The target is a phage tail assembly protein from Enterobacteriaceae.

Target sequence: MEKTNENTITLNTPIKRGEQVITEITLLKPTAGTLRGVGLAAVANSDVDALIKVLPRMTIPALTPQECAAMELPDIVELAGKVIGFLSPNSAA

Starting minibinder sequence: SNYSDEELLERLRELAEKVKNGDYTKEEFDEMVDITVEIIRTGSKRDAERALRIYKDAVRELVKRLQ

Folding the sequences together gives this model.
Amino acid sequence: MEKTNENTITLNTPIKRGEQVITEITLLKPTAGTLRGVGLAAVANSDVDALIKVLPRMTIPALTPQECAAMELPDIVELAGKVIGFLSPNSAA
Amino acid sequence: SNYSDEELLERLRELAEKVKNGDYTKEEFDEMVDITVEIIRTGSKRDAERALRIYKDAVRELVKRLQ
Repeated sequence: MEKTNENTITLNTPIKRGEQVITEITLLKPTAGTLRGVGLAAVANSDVDALIKVLPRMTIPALTPQECAAMELPDIVELAGKVIGFLSPNSAA
Repeated sequence: SNYSDEELLERLRELAEKVKNGDYTKEEFDEMVDITVEIIRTGSKRDAERALRIYKDAVRELVKRLQ
């Protein structure tokens, strides 16, 4: 699968903000401080409570906690996966 | 379910094993996520539960290595 921007996902269920419809989310590379105090095991489990703490600070457009809580499972898993991907080495070889 | 779901699950198991062992590239990690999401979107409820379990097990092991 090839994308122009590896840090951008297309939402399975677009998010509506009045007349605005958000179909793509770009994730920003977090610093260690961005993730401090977040339960990484909970992020690994795609736990909405953990994602509500982290995604608003590392998404463009910045997601609200309510929007995170309303996302469907495929979008939650994809976003959680991208967060974990930033934490792991680019190559384990 | 159908042939494509079983093929995806087999690929997912391969990738998850690589991730659990720390022997993966960014492309392989991203593929693991993409396959998991695809099965959740298009597969049966049972296959989605299987995919999610495989994915979560692999990512939990990865996170243990990060702390």

All structures and effects on binding below are computed predictions, not measurements.

## Trial 1: Y24F

Q: Binder Y24 sits in a loop and rests against target S88. Would you expect Y24F to destabilise the complex?

A: Yes, the complex is predicted to be less stable, so the starting design remains the baseline. F24 lies against target N90 instead, and binder V37 loses contact with target V77. The mutation removes only a hydroxyl, which suggests that a polar group suits these polar neighbours.

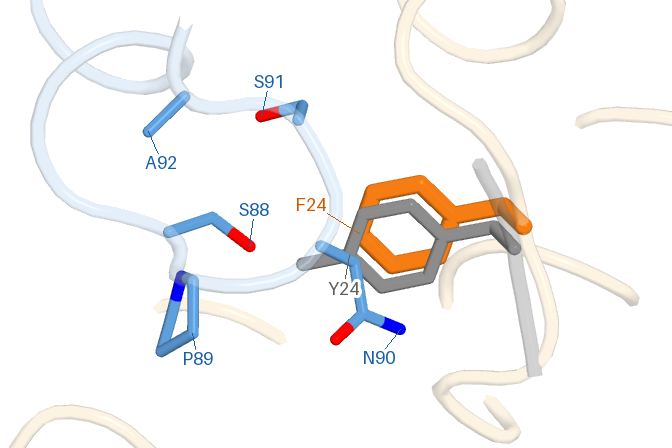
Y24F near target S88, P89 and N90, with the old side chain in gray, the new one in orange and target residues in blue. Dashes in these pictures mark polar contacts in a single prediction; the text counts only contacts that most of the models share.

## Trial 2: G22F

Q: Binder G22, in the same loop, has no consistent contact with the target. Is the G22F variant a stronger or weaker binder than the baseline?

A: Weaker, by prediction, and it is dropped. F22 reaches target P89, but an added contact need not be a net gain. The loop may depend on backbone angles that glycine adopts more easily than other residues.

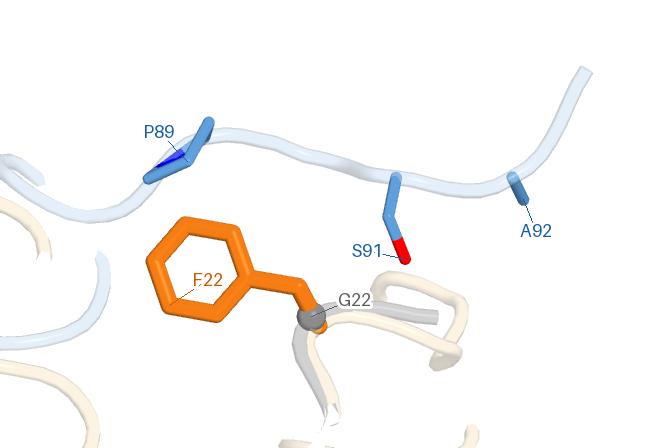
G22F with target P89, S91 and A92.

## Trial 3: K26Q

Q: Binder K26, in helix 2, forms a salt bridge with target E6. In which direction does K26Q shift affinity?

A: Downward; predicted affinity drops, and K26 stays. Q26 only grazes target G85 and N90. Glutamine is polar but uncharged, so losing the attraction to the glutamate is the likely cost.

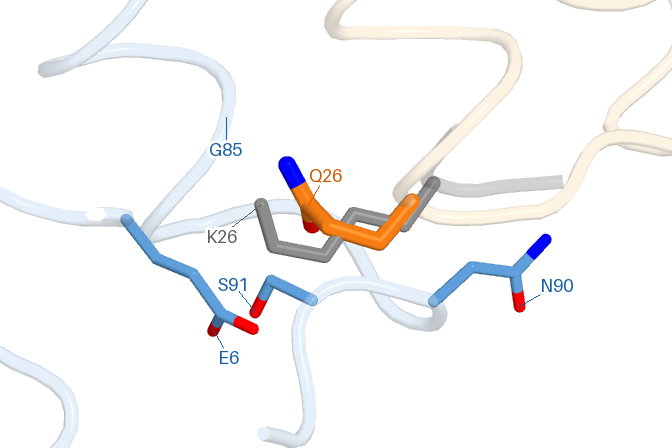
K26Q with target E6, G85 and N90.

## Trial 4: G22Y

Q: G22Y puts tyrosine in place of the binder's loop glycine, which has no lasting target partner. Does this make it a weaker binder?

A: Yes, it is predicted to be weaker, and glycine is retained. Y22 leans on target P89, and binder L66 gains a contact with target S88. Both aromatic replacements fare worse, with or without a hydroxyl, consistent with a loop that needs glycine's small size or flexibility.

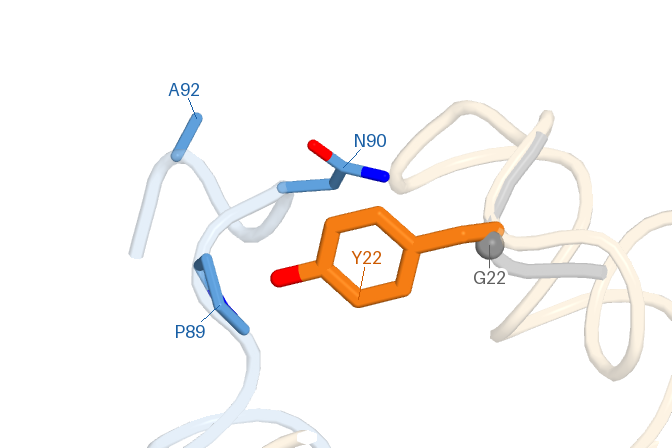
G22Y with target P89, N90 and A92.

## Trial 5: R41Y

Q: Binder R41, in helix 2, hydrogen-bonds to target N12 and lies against both N12 and P74. Will R41Y let the binder engage the target more strongly?

A: No, it is predicted to engage far less strongly, and R41 stays. The variant cannot be placed on the target with confidence, so its contacts are unknown. A rigid, neutral ring may be a poor substitute for a flexible, positively charged chain here.

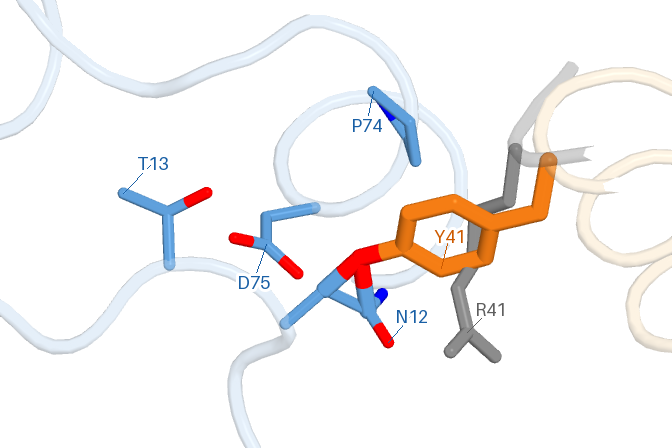
R41Y with target N12, T13, P74 and D75.

## Trial 6: R41K

Q: R41K puts lysine where the binder's arginine touches target P74 and hydrogen-bonds to N12. Would you expect it to destabilise the complex?

A: No, computed stability is about the same, and the baseline stands. K41 still touches target N12 and P74 but makes no hydrogen bond. That bond therefore looks dispensable, provided a long, positive side chain covers the same patch.

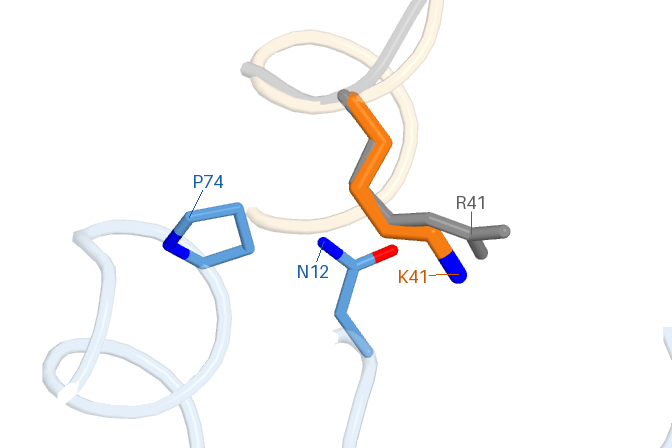
R41K with target N12 and P74.

## Trial 7: V59A

Q: Binder V59, in helix 3, nestles against target A44 and I84. Is the V59A variant a stronger or weaker binder than the baseline?

A: Stronger, by prediction, and it becomes the baseline. A59 touches only target A44. Binder D30 also loses its salt bridge to target K82, and binder V33 its contact with target E78. These losses do not explain the gain. One possibility is that alanine suits the helix better than valine, whose branch at the beta carbon crowds a helical backbone.

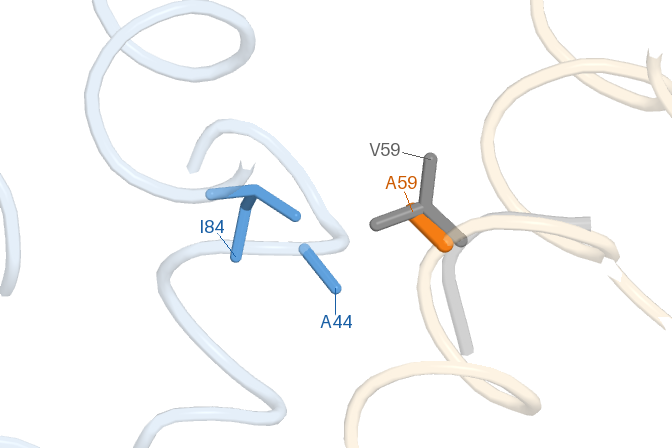
V59A with target A44 and I84.

## Trial 8: F29I

Q: Binder F29, in helix 2, lies over target I84 and G85. Which way does F29I move affinity?

A: Downward; predicted affinity falls steeply, and F29 is kept. No reliable bound arrangement emerges. Target G85 has no side chain and so leaves a flat spot on its helix, which a broad ring probably covers better than the shorter, branched isoleucine.

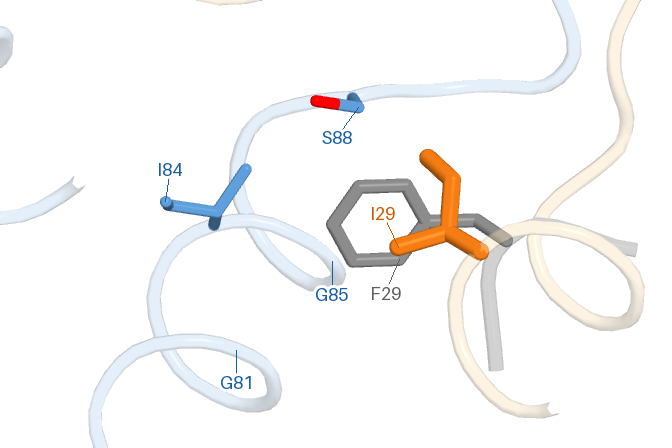
F29I with target G81, I84 and G85.

## Trial 9: I40L and A59L

Q: Binder I40, in helix 2, touches target L73, P74 and V77, while binder A59 touches target A44. Do I40L and A59L together make this a weaker binder?

A: No, it is predicted to be stronger, and both mutations enter the baseline. Binder L40 keeps target P74 and V77 but leaves L73, and L59 reaches target I84 as well as A44.

Elsewhere, binder D30 regains its salt bridge to target K82, binder V33 moves from target G81 to E78, and binder L52 meets target V77. Binder F29 and V37 lose touch with target I84 and V77, respectively. Leucine may help by combining nonpolar packing with a preference for helices, but this trial alone cannot credit either mutation.

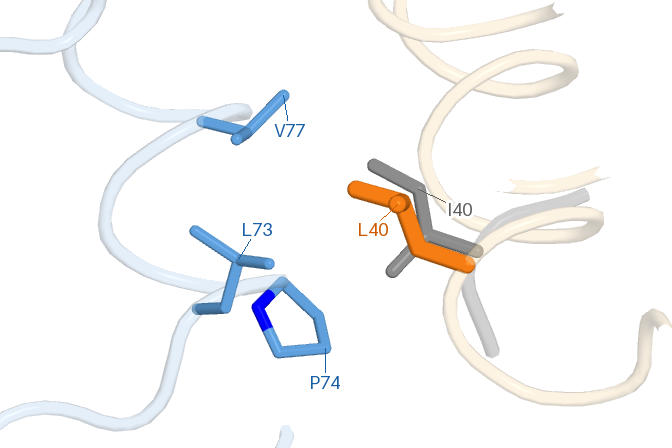
I40L with target L73, P74 and V77.

## Trial 10: R41W and L52F

Q: Binder R41 contacts target N12 and P74, and binder L52, in helix 3, contacts target V77. Will R41W with L52F let the binder engage more strongly?

A: No, modelled binding is weaker, and neither is kept. W41 spreads over target N12, E72 and P74 without the hydrogen bond to N12, while F52 touches target S46, L73 and V77. The wider contacts do not account for the decline. Losing the flexible, positive chain at position 41 would fit the R41Y result, but either mutation could be responsible.

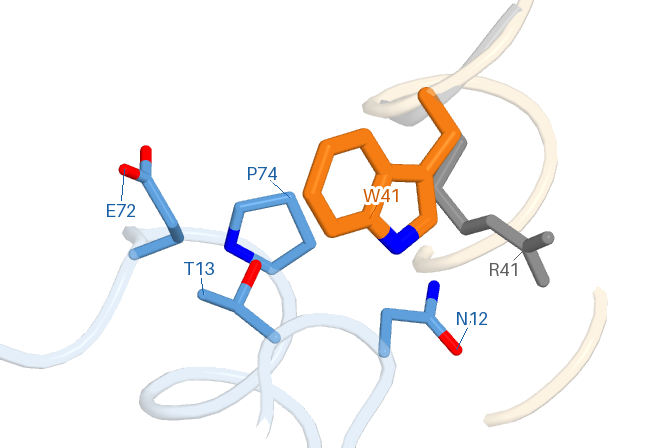
R41W with target N12, E72 and P74.

## Trial 11: L59Y

Q: Binder L59 rests on the nonpolar target pair A44 and I84. Would you expect L59Y to destabilise the complex?

A: Yes, the predicted loss of stability is large, and L59 stays. Y59 keeps both partners and adds target G81. However, binder D30 loses its salt bridge to target K82, and binder L52 and L62 part from target V77 and I84, respectively. The bulky ring may wedge the surfaces apart.

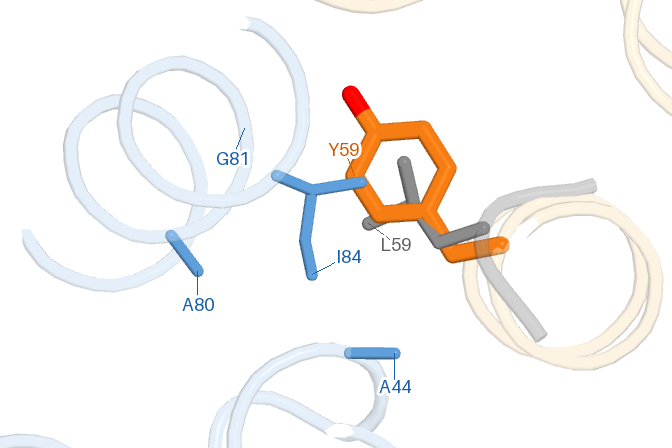
L59Y with target A44, G81 and I84.

## Trial 12: R60L

Q: In the current baseline, binder R60 of helix 3 only brushes target A44. In which direction does R60L shift affinity?

A: Neither; predicted affinity is about unchanged, and R60 stays. L60 settles against target A41 and A44, and binder L59 picks up target G81. Position 60 probably lies at the rim of the interface, where extra nonpolar contact earns little.

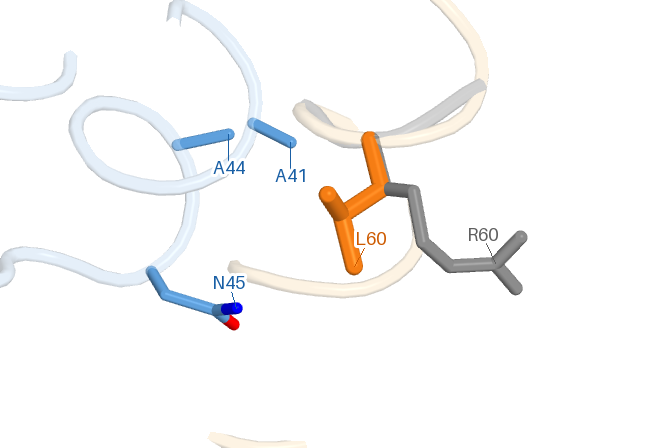
R60L with target A41, A44 and N45.

## Trial 13: R41K

Q: With leucine now beside it at position 40, binder R41 still hydrogen-bonds to target N12 and touches P74. Does R41K weaken binding in this setting?

A: No, computed binding is essentially unchanged, and the baseline keeps arginine. K41 again rests on target N12 and P74 without the hydrogen bond. The same result in two backgrounds supports the idea that reach, flexibility or charge matters more than that bond.

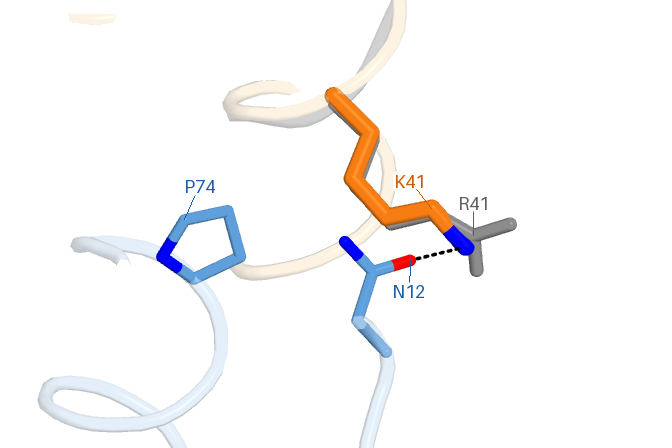
R41K beside target N12 and P74.

## Trial 14: L59E

Q: L59E places glutamate where the binder's leucine meets target A44 and I84. Will it let the binder engage more strongly?

A: No, predicted binding is much weaker, and the mutation is discarded. The modelling finds no trustworthy placement on the target. Burying a carboxylate against alanine and isoleucine would strip away its water without supplying a polar partner, which is the likely penalty.

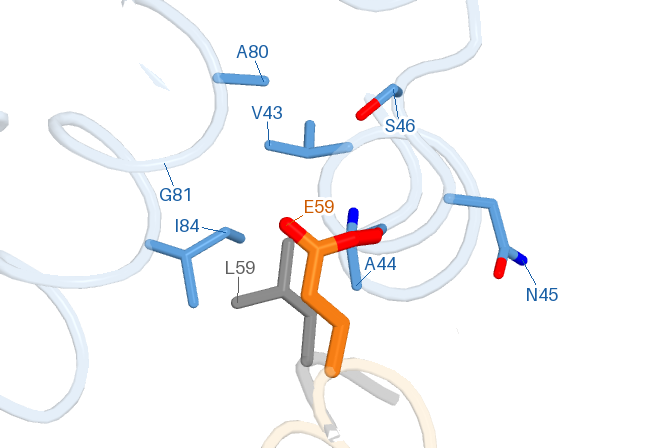
L59E with target A44, N45, G81 and I84.

## Trial 15: L59A

Q: L59A shortens the binder side chain that spans target A44 and I84, while binder L40 stays in place. Is this variant stronger or weaker than the baseline?

A: Neither; it is predicted to be about on par, so L59 remains. A59 touches only target A44. Binder F29, V33 and V63 gain contacts with target I84, G81 and A44, respectively, perhaps compensating. Binder K26 and V33 lose target E6 and E78, and the salt bridge from binder D30 to target K82 breaks.

This variant differs from the trial 7 design only by I40L. Since it matches the double mutant, I40L probably supplies most of the gain in trial 9.

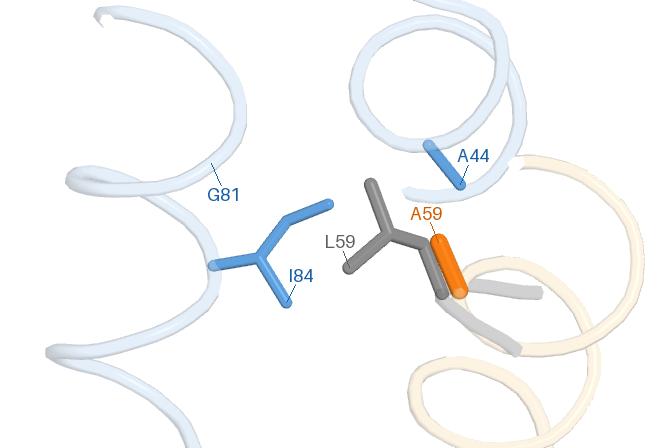
L59A with target A44, G81 and I84.

## Trial 16: L59K

Q: L59K gives the binder a lysine where leucine contacts target A44 and I84. Which way does affinity move?

A: Downward; the computed drop is large, and the baseline is unchanged. No dependable binding geometry is found. With glutamate and lysine both faring badly, this nonpolar patch appears to reject charge of either sign.

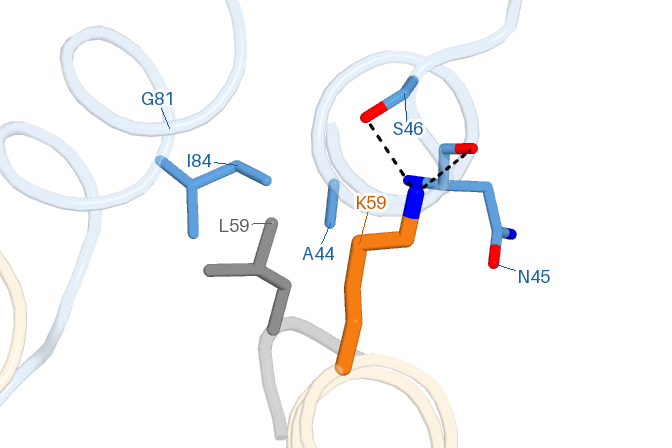
L59K with target A44, N45, G81 and I84.

## Trial 17: Y24H

Q: In the current baseline, the binder's loop residue Y24 hydrogen-bonds to target S88 and lies against N90. Does Y24H make this a weaker binder?

A: No, it is predicted to be stronger, and Y24H joins the baseline. H24 keeps the hydrogen bond to target S88 and gives up the packing against N90. The contacts alone do not explain the gain. Taken with Y24F, it suggests that a polar ring suits this spot, and the smaller one may fit more easily.

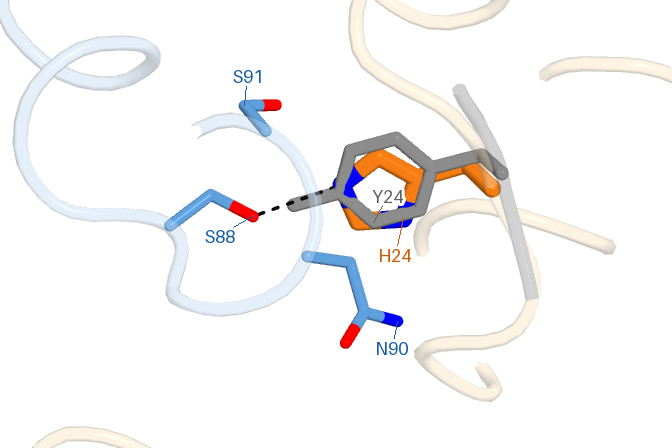
Y24H with target S88, N90 and S91.

## Trial 18: K56L

Q: Binder K56, in helix 3, lies against target N45. Will K56L let the binder engage more strongly?

A: No, it is expected to engage far less strongly, and K56 stays. L56 still touches target N45, and binder H24 gains a backbone hydrogen bond to target N90, so the contacts leave the drop unexplained. Lysine's charged, flexible end may suit the surroundings of the asparagine better than a nonpolar branch.

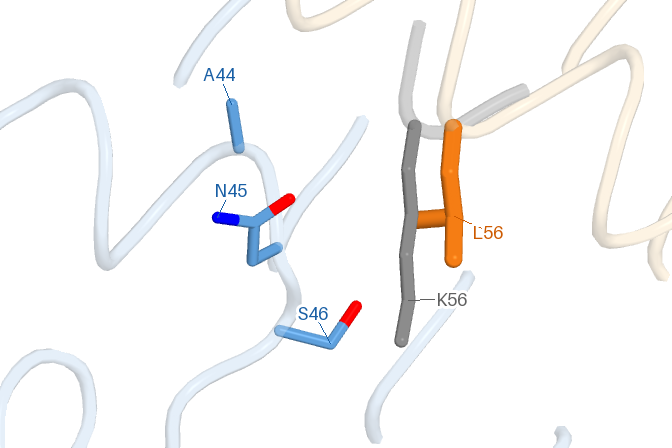
K56L with target A44, N45 and S46.

## The final design

The best design overall comes from trial 17. It differs from the start by Y24H, I40L and V59L, is predicted to bind far better, and has a confidently modelled interface.

Final sequence: SNYSDEELLERLRELAEKVKNGDHTKEEFDEMVDITVEILRTGSKRDAERALRIYKDALRELVKRLQ

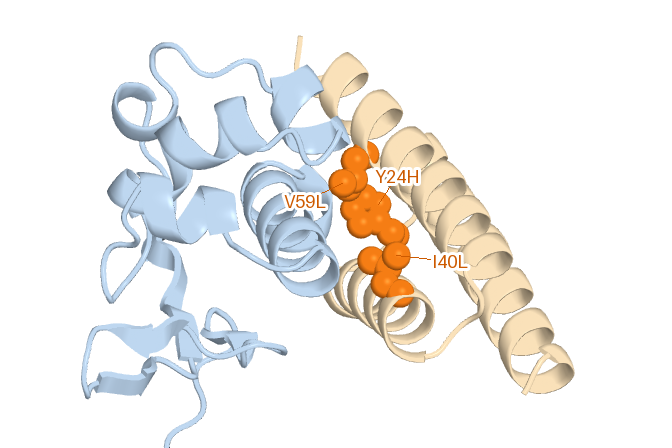
The whole final complex, with the target in pale blue, the binder in pale orange and side chains that differ from the start as orange spheres.

## What this target wants

The predictions favour a nonpolar core laid along the target helix that runs through P74, V77, G81, I84 and G85. Binder position 29 prefers phenylalanine to isoleucine over the target's glycines, and position 40 appears to prefer leucine against target P74 and V77. Position 59, facing target A44 and I84, takes alanine or leucine about equally well, does less well with valine, and does far worse with tyrosine or either charge. Binder V33, Y55, L62, V63 and L66 also line the final interface, and D30 pairs with target K82, though no trial mutates them.

Around that core, the predictions favour polar binder residues: histidine at 24 to hydrogen-bond with target S88, lysine at 26, arginine or lysine at 41 beside target N12 and P74, and lysine at 56 beside target N45. Glycine is preferred at 22, while position 60 accepts arginine or leucine. They argue against aromatic rings at 22 or 41, phenylalanine at 24, glutamine at 26 and leucine at 56, and against enlarging a side chain simply to touch more of the target.